Target: polymerase beta nucleotidyltransferase domain-containing protein, from bacteria.

Target sequence, possibly a single domain: MNKIIYLISTHINIFELFTEVYIFGSIVKNSEFPNDIDLLLVYEEYTKEIENEKNIIDEFLATLFKLEIDITLLSEKELMQTNFLEKISFNYQKLK

Starting nanobody (VHH), numbered sequentially along the chain: EVQLVESGGGLVQAGGSLRLSCVASGITLDDILMAWYRQPPGNERDWVATIFKDYTAYADSVKGRFTVSRDNAKNTLYLQMNSLEPEDTATYYCWDIADDIWGQGTLVTVSS

Co-folded model of the target and the binder:
Amino acid sequence: MNKIIYLISTHINIFELFTEVYIFGSIVKNSEFPNDIDLLLVYEEYTKEIENEKNIIDEFLATLFKLEIDITLLSEKELMQTNFLEKISFNYQKLK
Amino acid sequence: EVQLVESGGGLVQAGGSLRLSCVASGITLDDILMAWYRQPPGNERDWVATIFKDYTAYADSVKGRFTVSRDNAKNTLYLQMNSLEPEDTATYYCWDIADDIWGQGTLVTVSS
């Protein structure tokens, strides 16, 4: 398992407010030298707590890995409606 | 200058407990990302535990036995180690990840 993906997985409870978590982009394709960390966080209802948790996750991961963190937020409905996973050619790993 | 100093290591029988301390100077530990790592003899450093704000996480090998915490008033990070096993023998380091500063380490030896 990629060391970055492993460390994110061992800290999975930081994503408790989100219903699904996906990692995609260069880290899935080139695990040795990723340019950044691309995450999709899926939520049920948009709340202030979701905003706050997204910012905490951003700070945590940016500090831990010292890489640019690109977080995409989608509701469950938006995930279905946008076909986001198809648009990234299903090149992802589902962490939660 | 940021400095981290670990202490509390020593020789302990299997099944025993130790509490490690990591005292910081030159930086306030409040809410920053800190970690404990350990280096078994002849091996690489392995992740043990992470603390960030109120959030904590643990390596599978220590989950349920070790607890990371901090005391902001004393500017000190702790690692409470219970039910120690010989495989826990290592030099333990605290790490200020953002500043990339490590302590000097404290040796823990667990005898069978």

All structures and effects described here are computational predictions, not experimental measurements.

## Design 1: L33T

According to the structural model, L33T decreases binding to the target. In the starting design, Leu33 of the binder's CDR1 rests against Phe60, Thr63 and Leu64 on a target helix. With threonine, the complex cannot be modelled reliably. A hydroxyl group is probably ill suited to this largely nonpolar patch.

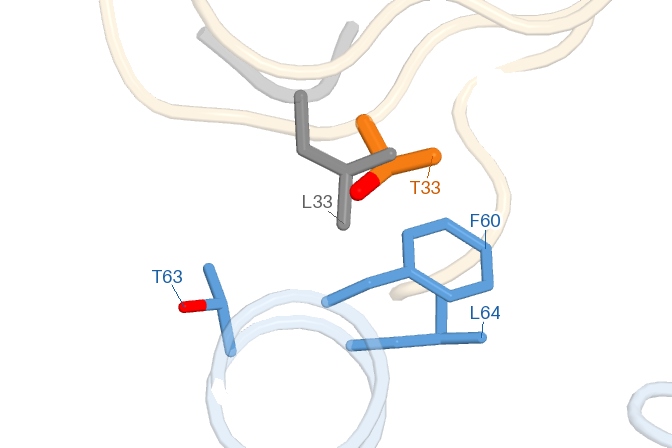
L33T beside target Phe60, Thr63 and Leu64, with the old side chain in gray, the new one in orange and target residues in blue. Only one of the repeated predictions is pictured each time, with dashes for its possible hydrogen bonds; a bond that most other predictions lack is treated as absent in the text.

## Design 2: L33F

The L33F variant is predicted to bind much less strongly than the current lead, still the starting design. No dependable binding geometry emerges. Phenylalanine keeps the hydrophobic character of leucine, but its rigid ring may be too large for the space against target Phe60, Thr63 and Leu64.

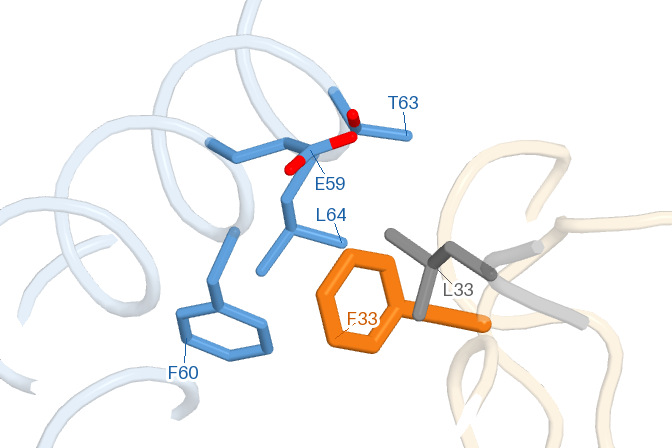
L33F with target Glu59, Phe60, Thr63 and Leu64.

## Design 3: T50A

With T50A, the binder is expected to be far looser than the current lead. Thr50, in CDR2, both hydrogen-bonds to target His11 and lies against it. Alanine has no hydroxyl and fills less space, which may explain why the variant has no well-defined placement on the target.

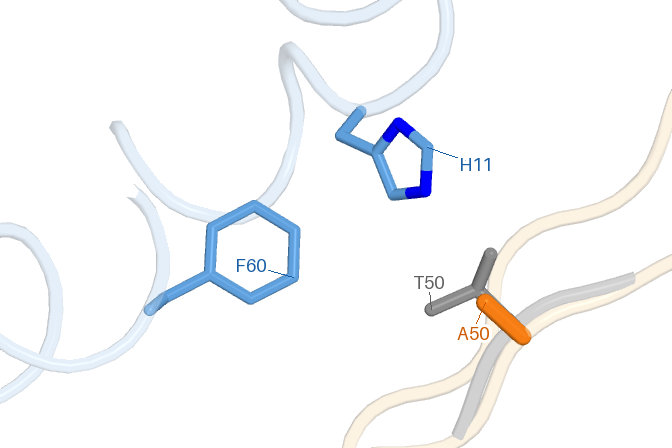
T50A laid onto the earlier design's pose, with target His11 and Phe60.

## Design 4: L33V

Should L33V be adopted, the target is predicted to be held much more tightly. Valine meets the same target residues as leucine, Phe60, Thr63 and Leu64, but the binder shifts. Its Phe52 gains contact with Thr63, and its Asp99 forms a salt bridge with Lys66. In exchange, binder Tyr55, Ala57 and Ile97 lose their packing against Asn13, His11 and Thr63, respectively.

The shorter side chain plausibly allows a better seating. Because threonine has nearly the same shape yet fares poorly, the site appears to need a residue that is both compact and nonpolar. L33V is carried forward.

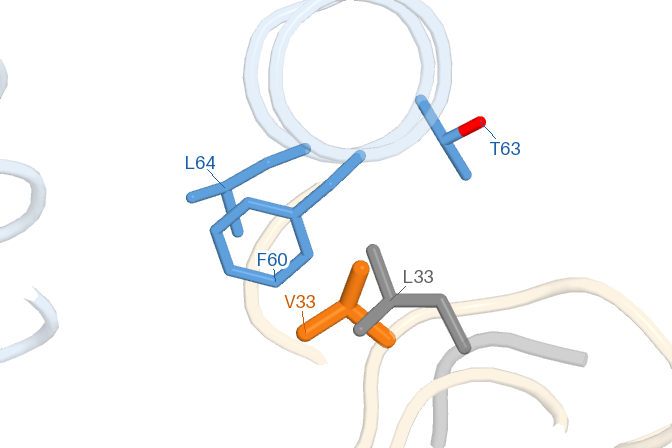
L33V with target Phe60, Thr63 and Leu64.

## Design 5: Y55K

The model indicates that Y55K decreases binding. Tyr55, in CDR2, lies against target Ile14 and Phe60, whereas lysine only grazes Ile56. In this setting, the flexible, charged side chain seems to surrender the ring's hydrophobic contacts for little in return.

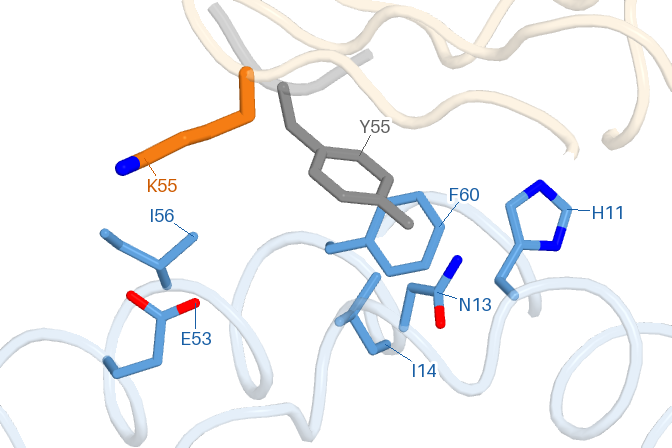
Y55K with target His11, Asn13, Ile14, Glu53, Ile56 and Phe60.

## Design 6: I97L

In the prediction, the I97L variant binds about as strongly as the current lead. Ile97, in CDR3, touches target Leu7 and Leu64, while leucine retains only Leu64. Equal size and similar hydrophobicity may make the exchange tolerable. The lead keeps isoleucine.

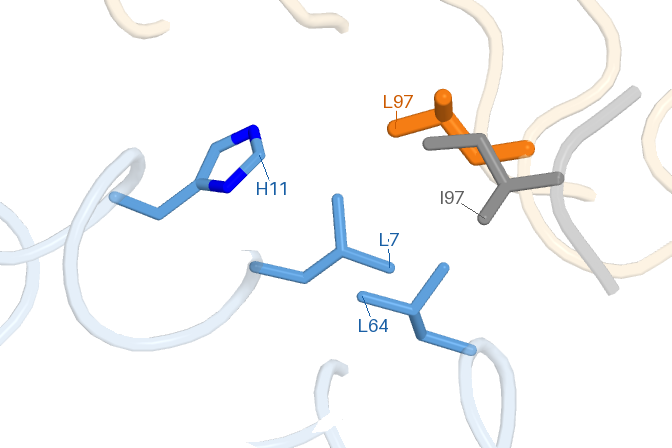
I97L with target Leu7, His11 and Leu64.

## Design 7: I97V

I97V gives a binder computed to be far looser than the current lead. Valine keeps target Leu64 and loses Leu7, just as leucine does, so that loss alone cannot explain the result. The smaller side chain may leave this hydrophobic site underfilled.

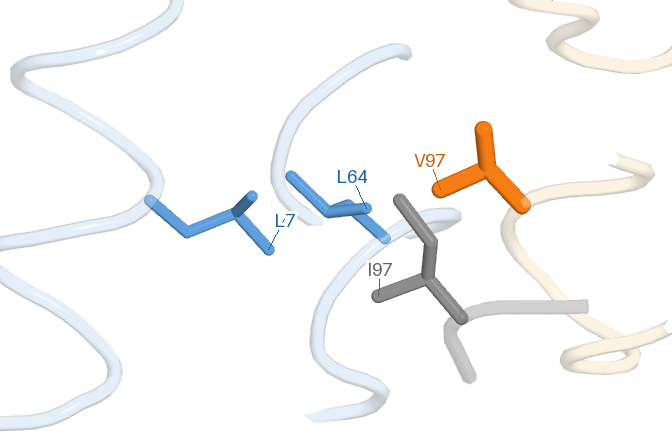
I97V with target Leu7 and Leu64.

## Design 8: Y55K and D99N

If Y55K and D99N are adopted together, the target is expected to be held more weakly. Lys55 lies along target Ile56 in place of tyrosine's contacts with Ile14 and Phe60. In CDR3, neutral Asn99 replaces the salt bridge to target Lys66 with a hydrogen bond. Y55K alone is also unfavorable on this lead, so D99N need not be responsible.

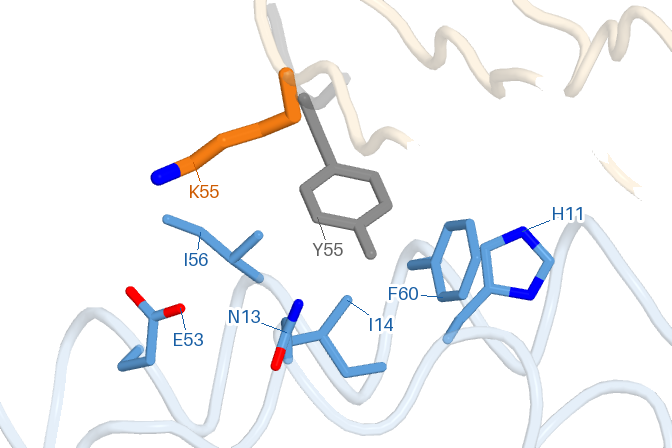
Y55K with target His11, Asn13, Ile14, Glu53, Ile56 and Phe60.

## Design 9: A98R

According to the model, A98R greatly decreases binding. Ala98, in CDR3, lightly touches target Thr63, Leu64 and Lys66. Arginine brushes only Thr63, and the neighboring Asp99 loses its salt bridge to Lys66. A bulky cation so near the target's lysine may repel it or displace the binder loop.

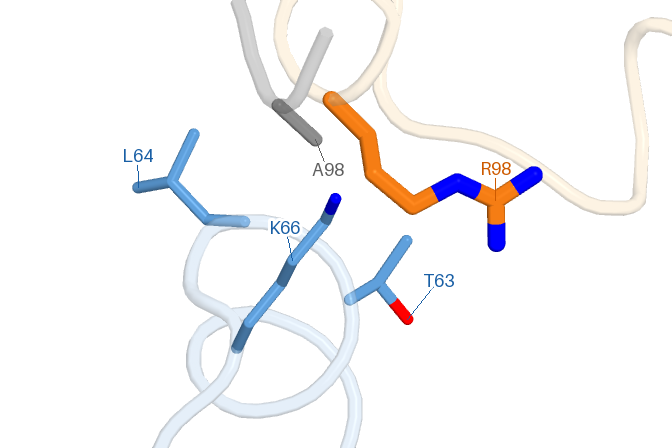
A98R with target Thr63, Leu64 and Lys66.

## Design 10: A57L

The modelled A57L variant appears to bind more strongly than the current lead. Ala57, in CDR2, scarcely reaches target His11, whereas leucine settles against His11, Asn13 and Ile14. Nearby, binder Thr50 gains contact with Phe60, and Tyr55 exchanges Phe60 for Ile56. The larger nonpolar side chain probably covers helical surface that alanine leaves unused. A57L joins L33V in the lead.

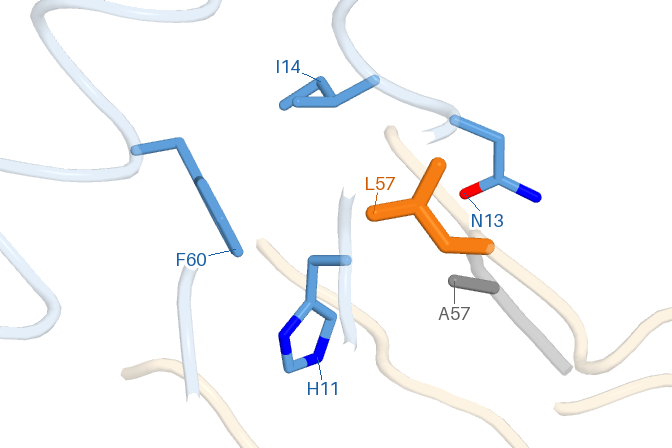
A57L with target His11, Asn13, Ile14 and Phe60.

## Design 11: T50V

With T50V, the predicted complex is far looser than that of the current lead. Thr50 now touches target Phe60 as well as His11, to which it remains hydrogen-bonded. Valine preserves the shape but lacks the hydroxyl, and no reliable arrangement is found. Together with T50A, this suggests that the hydrogen bond matters and that bulk cannot replace it.

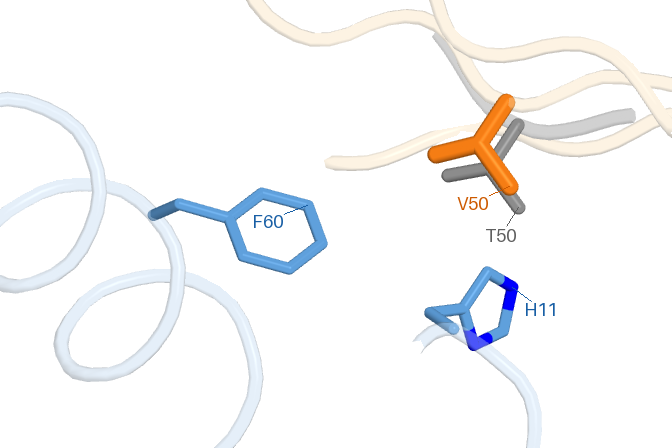
T50V with target His11 and Phe60.

## Design 12: D31S and D100A

Should D31S and D100A be adopted, the modelled hold on the target weakens. In CDR1, serine skims target Thr63 just as aspartate does. In CDR3, alanine loses the faint contact of Asp100 with target Lys3. The hydrogen bond from binder framework Tyr37 to target Tyr6 also disappears. That loss, or the removal of negative charge near Lys3, could contribute, but the two substitutions cannot be separated.

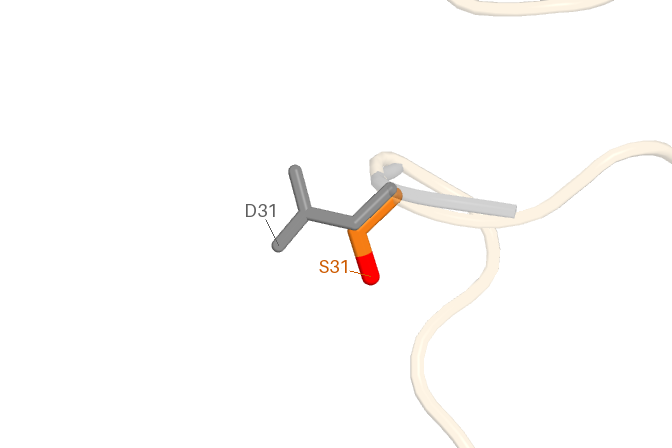
D31S, with no target residue close enough to be drawn.

## Design 13: T50E

The structural model predicts that T50E sharply decreases binding. No trustworthy complex is obtained to show what replaces threonine's contacts with target His11 and Phe60. Glutamate can accept hydrogen bonds, but it is probably too long and too costly to bury here. Neither it nor alanine nor valine supplies a short hydroxyl-bearing side chain.

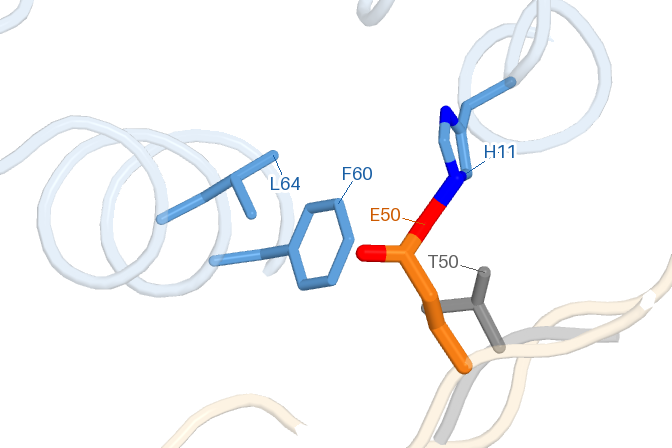
T50E with target His11, Phe60 and Leu64.

## Design 14: Y55Q and D99F

The variant carrying Y55Q and D99F is predicted to bind much less strongly than the current lead. Gln55 keeps tyrosine's contact with target Ile56, but Phe99 cannot form the salt bridge to Lys66 and finds no stable partner. Binder Tyr37 also loses its hydrogen bond to Tyr6, Thr50 leaves Phe60, and Leu57 leaves Asn13. The disruption is widespread and cannot be assigned to either substitution alone.

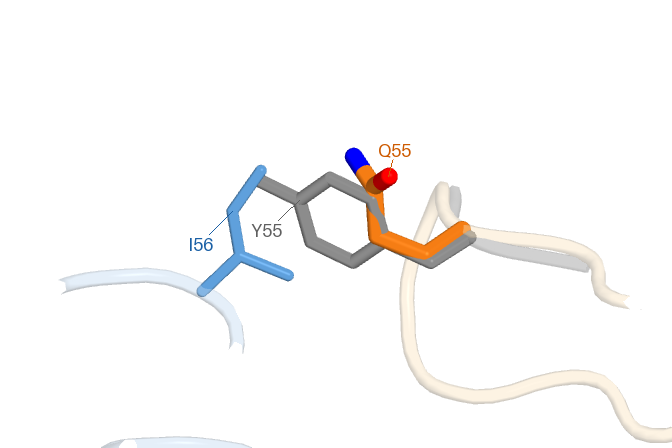
Y55Q with target Ile56.

## Design 15: I32L and Y55K

With I32L and Y55K, the binder is expected to be tighter than the current lead. In CDR1, Ile32 only grazes target Thr63, and leucine makes no lasting contact. Lys55 preserves tyrosine's contact with target Ile56 and adds a salt bridge to Glu53. Binder Ala98 settles onto Leu64, while Thr50 loses Phe60.

Y55K is unfavorable in designs 5 and 8, where it forms no such bridge and costs contacts with Ile14 and Phe60. Here Leu57 already covers Ile14 and Tyr55 has left Phe60, so there may be less to lose. An indirect contribution from I32L remains possible. Both substitutions are carried forward.

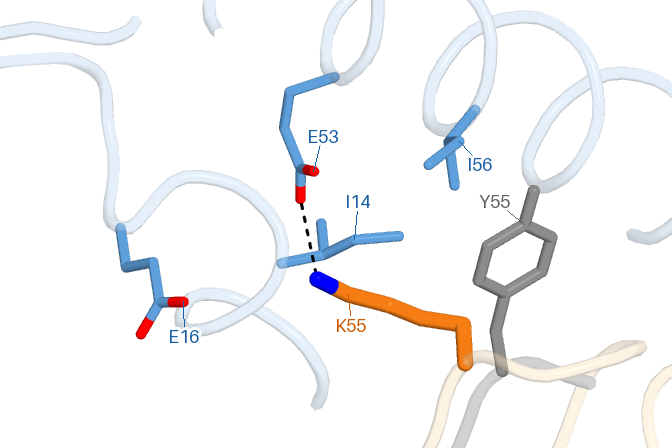
Y55K with target Ile14, Glu16, Glu53 and Ile56.

## Design 16: D99N

If D99N is adopted, the target is predicted to be held about equally tightly. The salt bridge to Lys66, in a target loop, becomes a hydrogen bond. A polar partner for this lysine therefore seems sufficient, even without a charge. The lead retains Asp99.

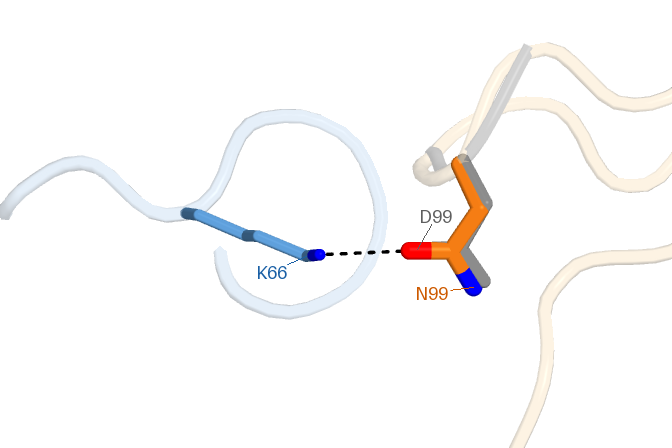
D99N with target Lys66.

## Design 17: L57S and I97F

According to the model, L57S and I97F together greatly decrease binding. In the lead, Leu57 covers target His11, Asn13 and Ile14, and Ile97 meets Leu7 and Leu64. The variant cannot be placed on the target with any certainty. Serine may leave the first patch uncovered and phenylalanine may crowd the second, but their separate effects are unknown.

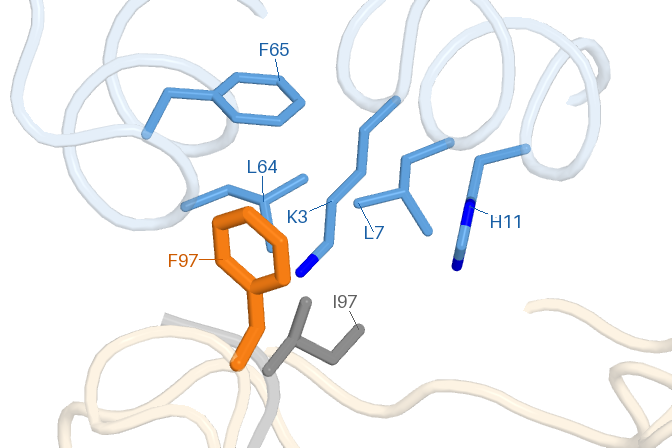
I97F with target Lys3, Leu7, His11, Leu64 and Phe65.

## Design 18: I97L

On this background, the I97L variant is predicted to bind about as strongly as the current lead. As in design 6, leucine keeps target Leu64 and loses Leu7, and here binder Trp95 loses Leu7 too. The result again suggests that side-chain volume matters more than this particular contact. Isoleucine is retained.

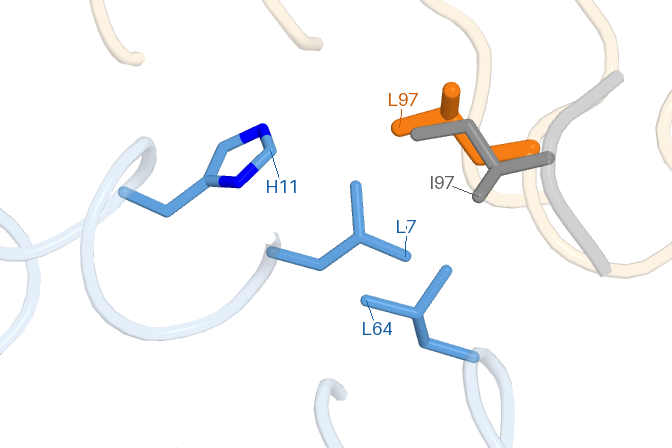
I97L with target Leu7, His11 and Leu64.

## Final design and target preferences

The best design overall is design 15, which carries I32L, L33V, Y55K and A57L. Its interface is modelled with confidence, and its predicted binding is far stronger than that of the starting nanobody.

Final sequence: EVQLVESGGGLVQAGGSLRLSCVASGITLDDLVMAWYRQPPGNERDWVATIFKDKTLYADSVKGRFTVSRDNAKNTLYLQMNSLEPEDTATYYCWDIADDIWGQGTLVTVSS

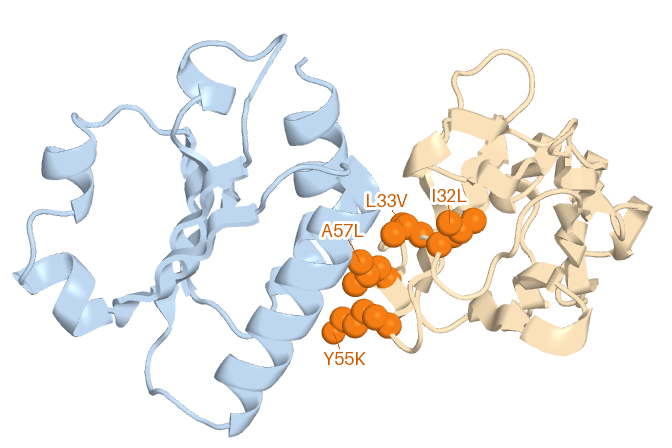
The final complex, with the target in pale blue, the binder in pale orange and side chains that differ from the start as orange spheres.

The predictions favor a binder that covers two helical stretches of the target with closely sized side chains. Against target Phe60, Thr63 and Leu64, they favor compact, nonpolar valine at binder position 33, accompanied by Phe52. At target His11, they favor the hydrogen-bonding Thr50, with framework Trp47 alongside and Leu57 extending to Asn13 and Ile14. Binder position 97, near target Leu7 and Leu64, suits isoleucine or leucine.

Polar pairs complete the modelled interface. Binder Lys53 meets target Glu59, a pairing that no design varies, and aspartate or asparagine at position 99 serves target Lys66. Lysine at position 55 pairs with target Glu53, but is favored only in the design that also has Leu32 and Leu57.

The predictions argue against threonine or phenylalanine at binder position 33, loss of the Thr50 hydroxyl, shrinking position 97 to valine, and placing arginine at position 98 beside the target's Lys66.